# A nanobody against a bacterial glycosyltransferase

The target is a glycosyltransferase from Pseudomonadota.

Target sequence: MTQSLNPSVSIIVPTYNEADSIVSLIQELFNYLPDGEVVVVDDASADGTADLVAALNDPRISLVRRTRDRGLASAIMRGIIEARAPVIGWIDADAWMLPPLLPKMIEGLGDYDMVVASRFVEGGGDDRHWMRVLASRAMNSFAHLVLGGYVKDFSSNFVVIRRKVLDAVLPIPTGYGEFFIELVHRSQLKGLKILEIPYVLSERTGGTSKSAPNLTNFLFYGMRYALRIVMARIKGVHYD

The site combines helical surface, including target Val23 and Leu52, with loops bearing the acidic Asp20 and Asp47.

Starting nanobody, numbered sequentially: EVQLVESGGGLVQAGGSLRLSCVASGITISNLAMAWYRQPPGNERDWVATIALDVAAYADSVKGRFTVSRDNAKNTLYLQMNSLEPEDTATYYCWDIKNDIWGQGTLVTVSS

Computed backbone of the complex, before any changes:
């Protein structure tokens, strides 16, 4: 019932139908961050995801149940509101490769304001289907061309920050993963120091090995990202 | 070939108990998230319970009466149903969440 009053780090985990991964992820998070808290923001999962989290009955876990999907960005913002620690991070429920990296990412905050897991620095990589890898690289190249700066991976969406960074930049709580591109851009414009730690993104193994992208979703996804990149450039001109 | 086969359904009087079994073949269920759903006659499938690792969660309507468990040696998922009510009448399905594989179902009828 009573949460820890002084967690060292808050890790936000947005969930929607993640019953197959959420329990093991939380266990790994506490294995690497025993003095932290986990904030789960569940968007009305139908597979028992939120109820599994509640059944853990661990005071280091805060569970926010939302009644509908309002997008990834709003889930992250809702988790930020709930988070109590001086260090905040977020990861996907199926990001099994990230918990071992979190201690090193948090250590990076000694000298940096924001630490991002990055596919595109030395030692990083992307082992997904080639079409997804190509699309991701093309989108990141477009982001770099339009937005500039030194950050190589604008879209990994795996980050830790000092809480005070939110006084300078706050996520705009609309959309899905593309909000992160805007957040990184605004952070660079504010002169925040961003460190990239290498990681290798792996394709999640499922019961069906479907590797062909849906063309409609591919085009829609690309257009949303491209629009968000252009809007971030425009808003950056007016940023205080 | 991956299959889930439910058994143990039948007719039982209100207040009675029944244990459902779901035997898996072609996969090992010990590390999988597994669920029970039920479909009352003429209605949609409703979530009943989910087990992931050593953690179980239940729908409010069955909490305290139903228990999900598994026996890794037998590669079998169980649903122990106690204090059965007529509203528990349904076809019960087991579900391998990760692989999206369903069993064929087993009918449970609870008479007053």
């Amino acid at each position: 019932m009573t949460q820890s009053l002084n967690p060292s780090v808050s890790i936000i985990v947005p969930t929607y139908n993640e019953a197959d991964s959420i329990v093991s992820l939380i266990q790994e998070l506490f294995n690497y961050l025993p003095d932290g808290e986990v904030v789960v923001v569940d968007d009305a999962s139908a597979d028992g995801t939120a109820d599994l989290v509640a059944a853990l009955n661990d005071p280091r876990i805060s569970l926010v149940r939302r009644t509908r999907d309002r997008g990834l960005a709003s889930a992250i913002m809702r988790g930020i509101i709930e988070a109590r620690a001086p260090v905040i991070g977020w990861i996907d429920a199926d990001a099994w490769m990230l918990p071992p990296l979190l201690p090193k990412m948090i250590e990076g905050l000694g000298d940096y304001d924001m630490v991002v897991a990055s596919r595109f620095v030395e030692g990083g990589g992307d082992d997904r289907h080639w079409m997804r890898v190509l699309a991701s690289r093309a989108m990141n190249s477009f982001a770099h061309l339009v937005l500039g700066g030194y950050v190589k991976d604008f879209s990994s969406n795996f980050v830790v920050i000092r809480r005070k960074v939110l006084d300078a930049v706050l996520p705009i709580p609309t959309g899905y993963g593309e909000f992160f591109i805007e957040l990184v851009h605004r952070s660079q414009l504010k002169g925040l120091k961003i460190l990239e730690i290498p990681y290798v993104l792996s394709e999640r193994t499922g019961g069906t090995s479907k590797s062909a992208p849906n063309l409609t979703n591919f085009l829609f996804y690309g257009m949303r990202y491209a629009l968000r990149i252009v809007m971030a450039r425009i808003k950056g001109v007016h940023y205080d | 070939e991956v299959q889930l086969v439910e058994s143990g359904g039948g007719l039982v009087q209100a207040g009675g108990s029944l244990r459902l079994s779901c035997v898996a073949s072609g996969i090992t269920i010990s590390n999988l998230a597994m669920a029970w759903y039920r479909q009352p006659p003429g209605n949609e499938r409703d979530w009943v319970a989910t087990i992931a690792l050593d953690v179980a969660a239940y729908a409010d309507s069955v909490k305290g009466r139903f228990t999900v468990s598994r026996d890794n040696a037998k590669n079998t998922l169980y649903l122990q149903m106690n204090s059965l009510e007529p509203e528990d009448t349904a076809t019960y399905y087991c579900w391998d969440i990760k692989n999206d594989i369903w069993g064929q179902g087993t009918l449970v009828t609870v008479s007053s």

All structures and binding effects here are computed, not measured. Each trial alters the working design, the best so far.

## CDR2 and CDR3

How does a variant with Thr50→Glu, Ala52→Val and Ala57→Gly stack up against the starting design? All three original CDR2 residues touch target Leu52; Thr50 also hydrogen-bonds to target Asp47's backbone, and Ala57 meets target Asp51. It falls far behind in predicted binding, with no reliable pose. Glutamate may clash with this acidic patch, though no swap is isolated.

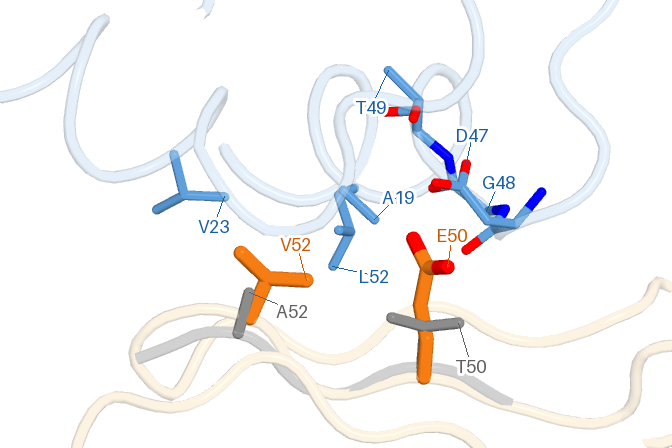
Thr50→Glu and Ala52→Val overlaid on the earlier pose near target Asp47 and Leu52, with old side chains gray, new ones orange and target residues blue. In every panel, a dashed line is a polar contact in that particular model; only those that persist from model to model count as bonds in the text.

Is Thr50→His alone, replacing that same hydrogen-bonding threonine, expected to enhance or reduce affinity? It is expected to reduce it sharply. No convincing complex forms, perhaps because the ring cannot fit between target Asp47 and Leu52.

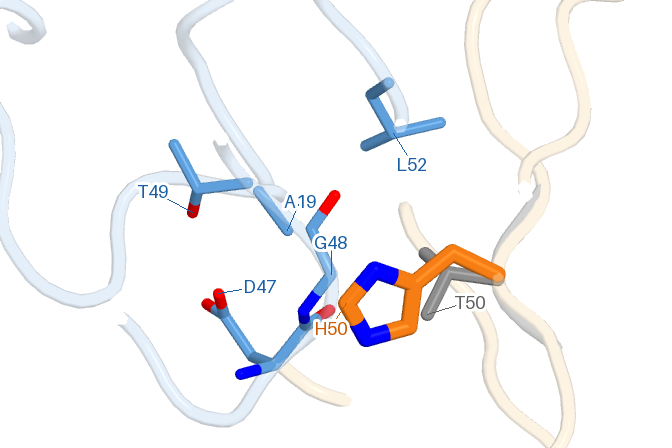
Thr50→His overlaid on the earlier pose near target Asp47 and Leu52.

With Leu53→Thr, Ile97→Val and Asn99→Tyr, does binding go down? Leu53 rests on target Val23 and Ser24; in CDR3, Ile97 grazes target Ala19 and Asp47, and Asn99 has no steady partner. Yes, predicted binding plummets and the pose becomes uncertain. Trimming two hydrophobic side chains may contribute.

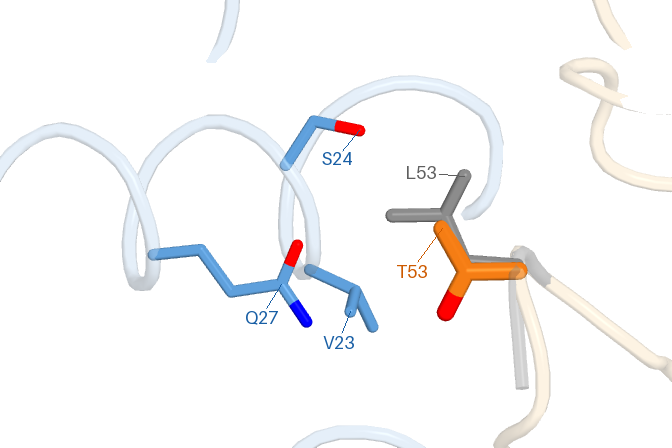
Leu53→Thr beside target Val23, Ser24 and Gln27.

Do Val55→Ile and Ile97→Pro hurt or help? Val55 sits against target Val23, Leu52 and Ala55, while Ile97 makes only glancing contacts. They help predicted binding, and both enter the working design. Ile55 additionally reaches target Leu56, and Pro97 settles against target Asp47. Fuller hydrophobic packing and a stiffer CDR3 could each contribute.

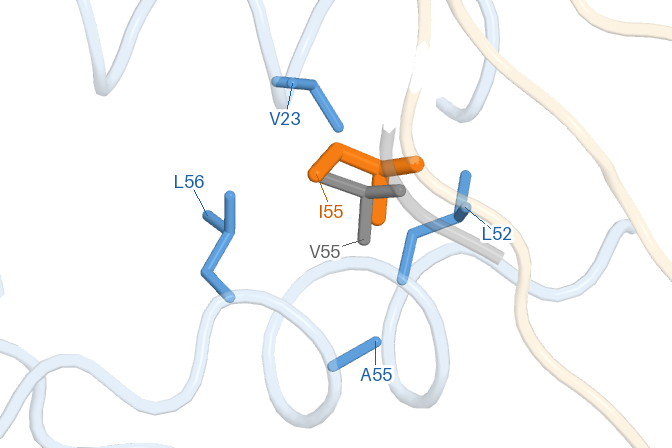
Val55→Ile among target Val23, Leu52, Ala55 and Leu56.

Do Leu53→Thr and Ala56→Thr strengthen or weaken the complex? Leu53 covers target Val23 and Ser24, while Ala56 brushes target Leu52 and Ala55. They weaken it in the model. Thr56 keeps those light contacts, but Thr53 only skims its partners, suggesting that leucine's greasy reach matters.

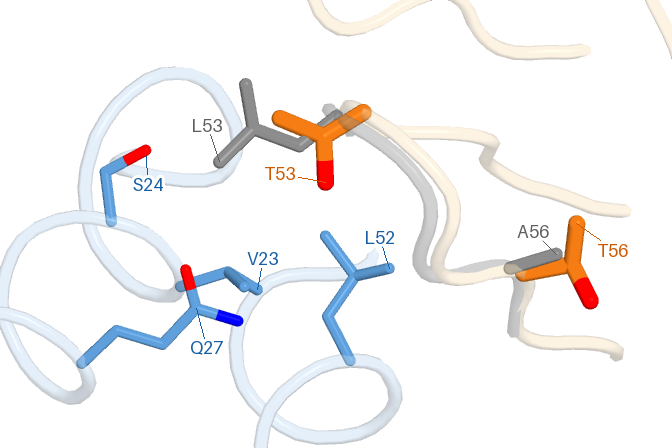
Leu53→Thr and Ala56→Thr near target Val23, Ser24 and Leu52.

## Around target Asp20

How do Asn31→Tyr, Leu32→Ile and Lys98→Leu change binding? In CDR1, Asn31 has no steady contact and Leu32 grazes target Asp20. Lys98 lies against target Asp20 and Gly206 and hydrogen-bonds to target Thr205's backbone. The swaps severely erode predicted binding. Tyr31 and Ile32 find no steady partner, and Leu98 adds target Gly207 but loses the hydrogen bond. A nonpolar side chain may suit Asp20 poorly.

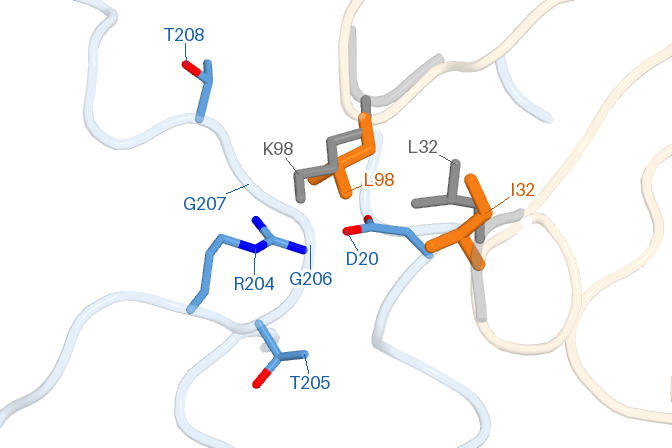
Lys98→Leu and Leu32→Ile near target Asp20, Thr205 and Gly206.

How does Lys98→Ser compare, replacing the lysine that spans target Asp20, Thr205 and Gly206? It comes out ahead in predicted binding and is kept. Ser98 gives up the other contacts but hydrogen-bonds to Asp20, whose carboxylate is a natural partner for a hydroxyl.

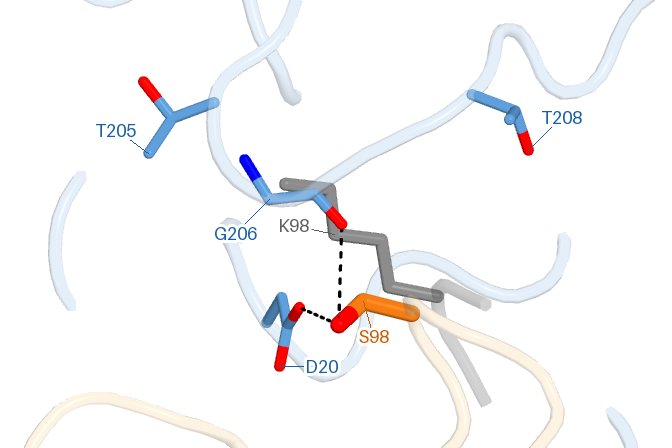
Lys98→Ser near target Asp20, Thr205 and Gly206.

Are Thr28→Ser, Leu32→Lys and Ser98→Lys expected to raise or lower affinity? Thr28 has no steady contact, Leu32 brushes target Asp20, and Ser98 hydrogen-bonds to it. They are expected to raise it, and all three carry forward. Ser28 stays clear of the target, Lys32 grazes Asp20, and Lys98 leans on it. Since serine just outperformed lysine at 98, positive charge at 32 is a plausible but unproven explanation.

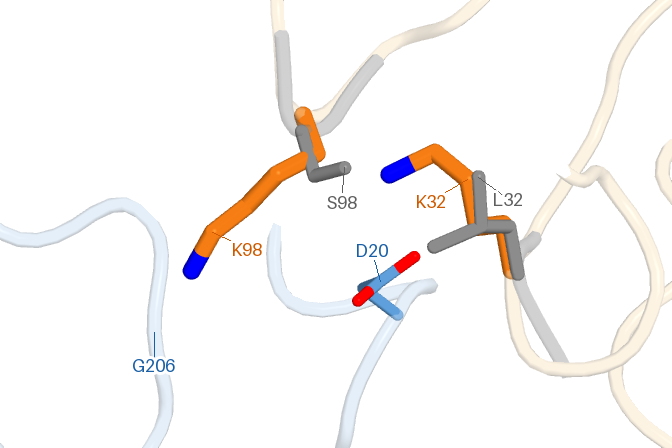
Ser98→Lys and Leu32→Lys near target Asp20 and Gly206.

Does binding drop with Lys32→Leu, Ile55→Val and Pro97→Ile? Lys32 skims target Asp20, Ile55 covers target Val23, Leu52, Ala55 and Leu56, and Pro97 meets target Asp47. Yes, predicted binding drops steeply. Leu32 loses contact, Val55 retains only Leu52 and Ala55, and Ile97 touches only lightly. Binder Ala33 also slips off target Ala19, suggesting a general loosening.

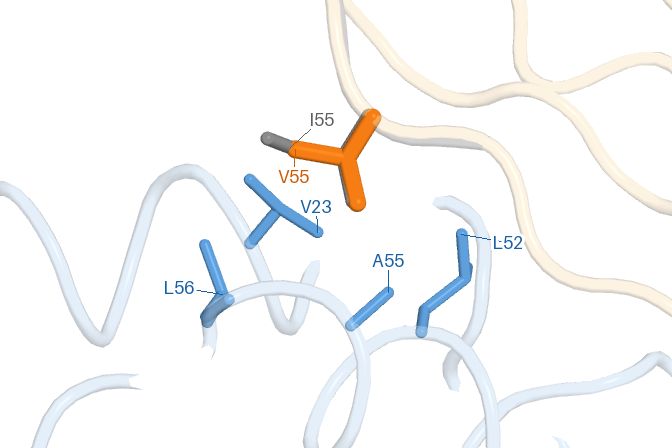
Ile55→Val among target Val23, Leu52, Ala55 and Leu56.

## CDR1 and CDR2

Do Ala33→Met, Ala56→Thr and Ala57→His help or hurt? Ala33 nestles against target Ala19 and Asp20, hydrogen-bonding to the latter through its backbone. Ala56 brushes target Leu52 and Ala55, and Ala57 contacts target Asp51 and Leu52. They hurt predicted binding badly, leaving no dependable pose. Three larger side chains probably crowd a close fit.

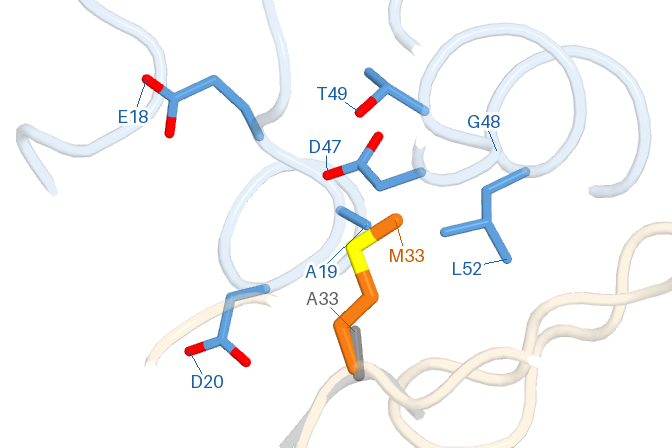
Ala33→Met overlaid on the earlier pose near target Ala19, Asp20 and Asp47.

Is the complex stronger or weaker with Ala33→Ile and Ile55→Gly? Ala33 adjoins target Ala19 and Asp20, while Ile55 covers the hydrophobic patch around target Leu52. The modelled complex is much weaker. The nanobody relocates, putting Ile33 on target Asp167 through Leu170 and leaving Gly55 without steady contact. Crowding at 33 and lost packing at 55 could both disfavor the original site.

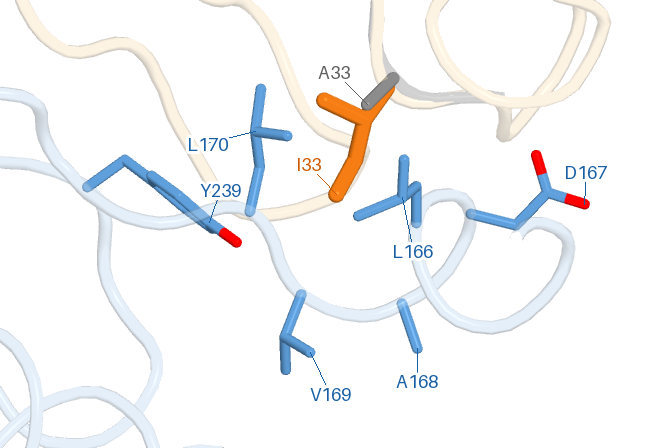
Ala33→Ile near target Asp167 through Leu170, with the old binder overlaid on the new pose.

What do Ala33→Val and Leu53→Phe do to binding? Ala33 meets target Ala19 and Asp20, and Leu53 meets target Val23 and Ser24. They greatly erode predicted binding, and no clear pose emerges. Even valine may be too large at 33, although phenylalanine could share the blame.

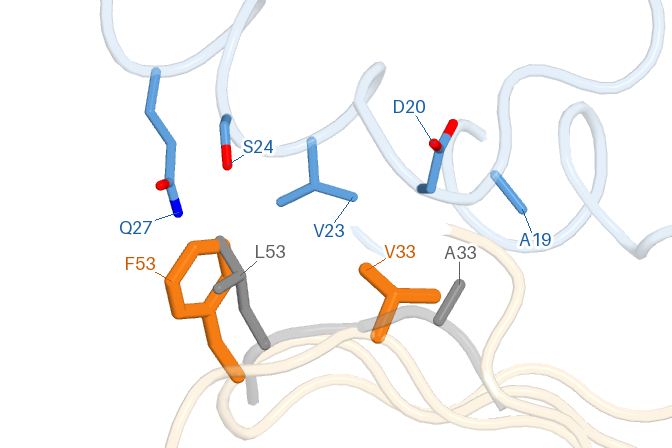
Leu53→Phe and Ala33→Val near target Ala19, Asp20, Val23 and Ser24.

How does Thr50→Arg fare against the working design, where threonine touches target Leu52 and hydrogen-bonds to target Asp47's backbone? It trails far behind in predicted binding, without a trustworthy pose. Positive charge might seem suited to these acidic surroundings, but space probably matters more.

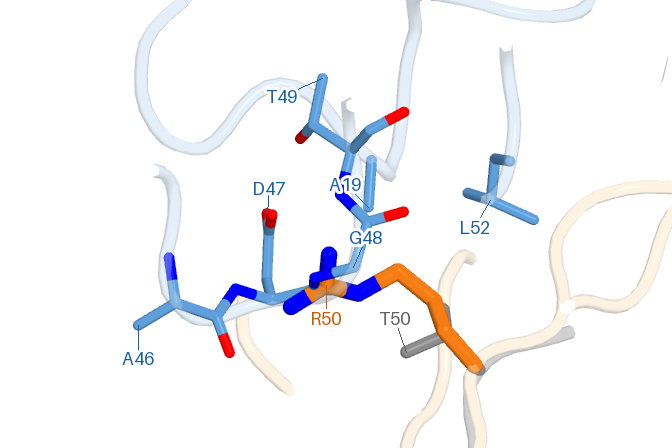
Thr50→Arg overlaid on the earlier pose near target Asp47 and Leu52.

Should Thr50→Trp and Ile55→Trp enhance or reduce affinity? Thr50 bridges target Asp47 and Leu52, and Ile55 lies across the neighboring hydrophobic patch. A large reduction is expected, and the model cannot place the nanobody reliably. Every replacement tried at 50 is bulkier than threonine, so crowding there could suffice, leaving Trp55's effect unknown.

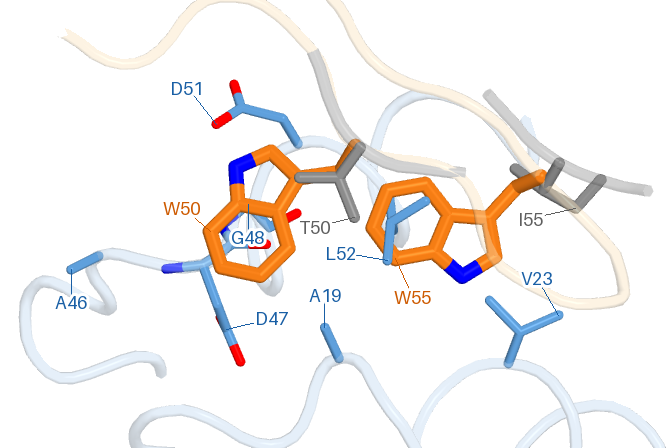
Ile55→Trp and Thr50→Trp overlaid on the earlier pose near target Val23, Asp47 and Leu52.

Does binding fall with Ser30→Lys, Lys32→Leu and Ile55→Val? Ser30 has no steady partner, Lys32 grazes target Asp20, and Ile55 touches target Val23, Leu52, Ala55 and Leu56. Yes, predicted binding falls heavily. Lys30 finds no partner, Leu32 still grazes Asp20, and Val55 loses Val23. These modest contact changes do not fully explain the drop, though losing Lys32 and Ile55 together has now been costly twice.

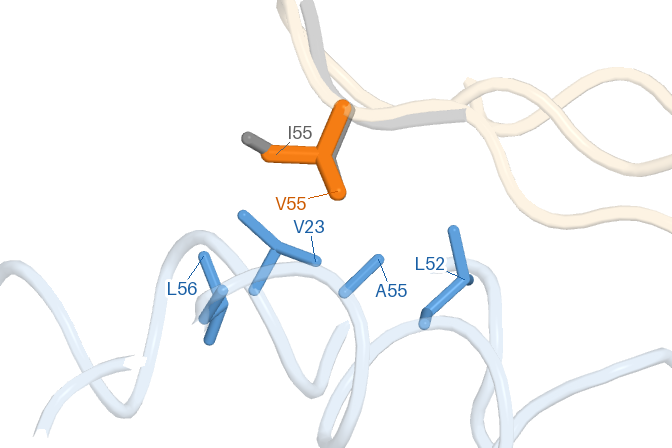
Ile55→Val beside target Val23, Leu52, Ala55 and Leu56.

## The whole interface

The best design carries Thr28→Ser, Leu32→Lys, Val55→Ile and Ile97→Pro, with Lys98 restored. Its predicted binding far exceeds that of the starting design, and its interface is modelled with confidence.

Final sequence: EVQLVESGGGLVQAGGSLRLSCVASGISISNKAMAWYRQPPGNERDWVATIALDIAAYADSVKGRFTVSRDNAKNTLYLQMNSLEPEDTATYYCWDPKNDIWGQGTLVTVSS

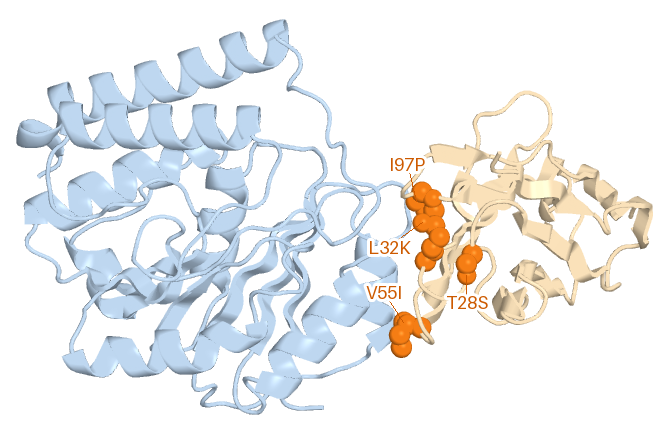
The final complex, with the target pale blue, the binder pale orange and side chains that differ from the start as orange spheres.

What does this target want? The predictions favor aliphatic cover for its helices: binder Leu53 on target Val23 and Ser24, and binder Ile55 reaching from target Val23 to Leu56. Beside them, they favor small binder residues, namely Ala33, Ala52, Ala57 and especially the hydrogen-bonding Thr50.

Binder Pro97 accompanies closer packing on target Asp47. Binder Tyr37, Trp47 and Trp95, never varied, also engage the target stretch from Ala46 to Asp51. Near target Asp20, the predictions favor polar binder side chains: serine or lysine at 98, and probably lysine at 32.

Bulk at binder position 50 is the clearest thing to avoid. Combined swaps also argue against enlarging position 33 or shortening positions 53 and 55.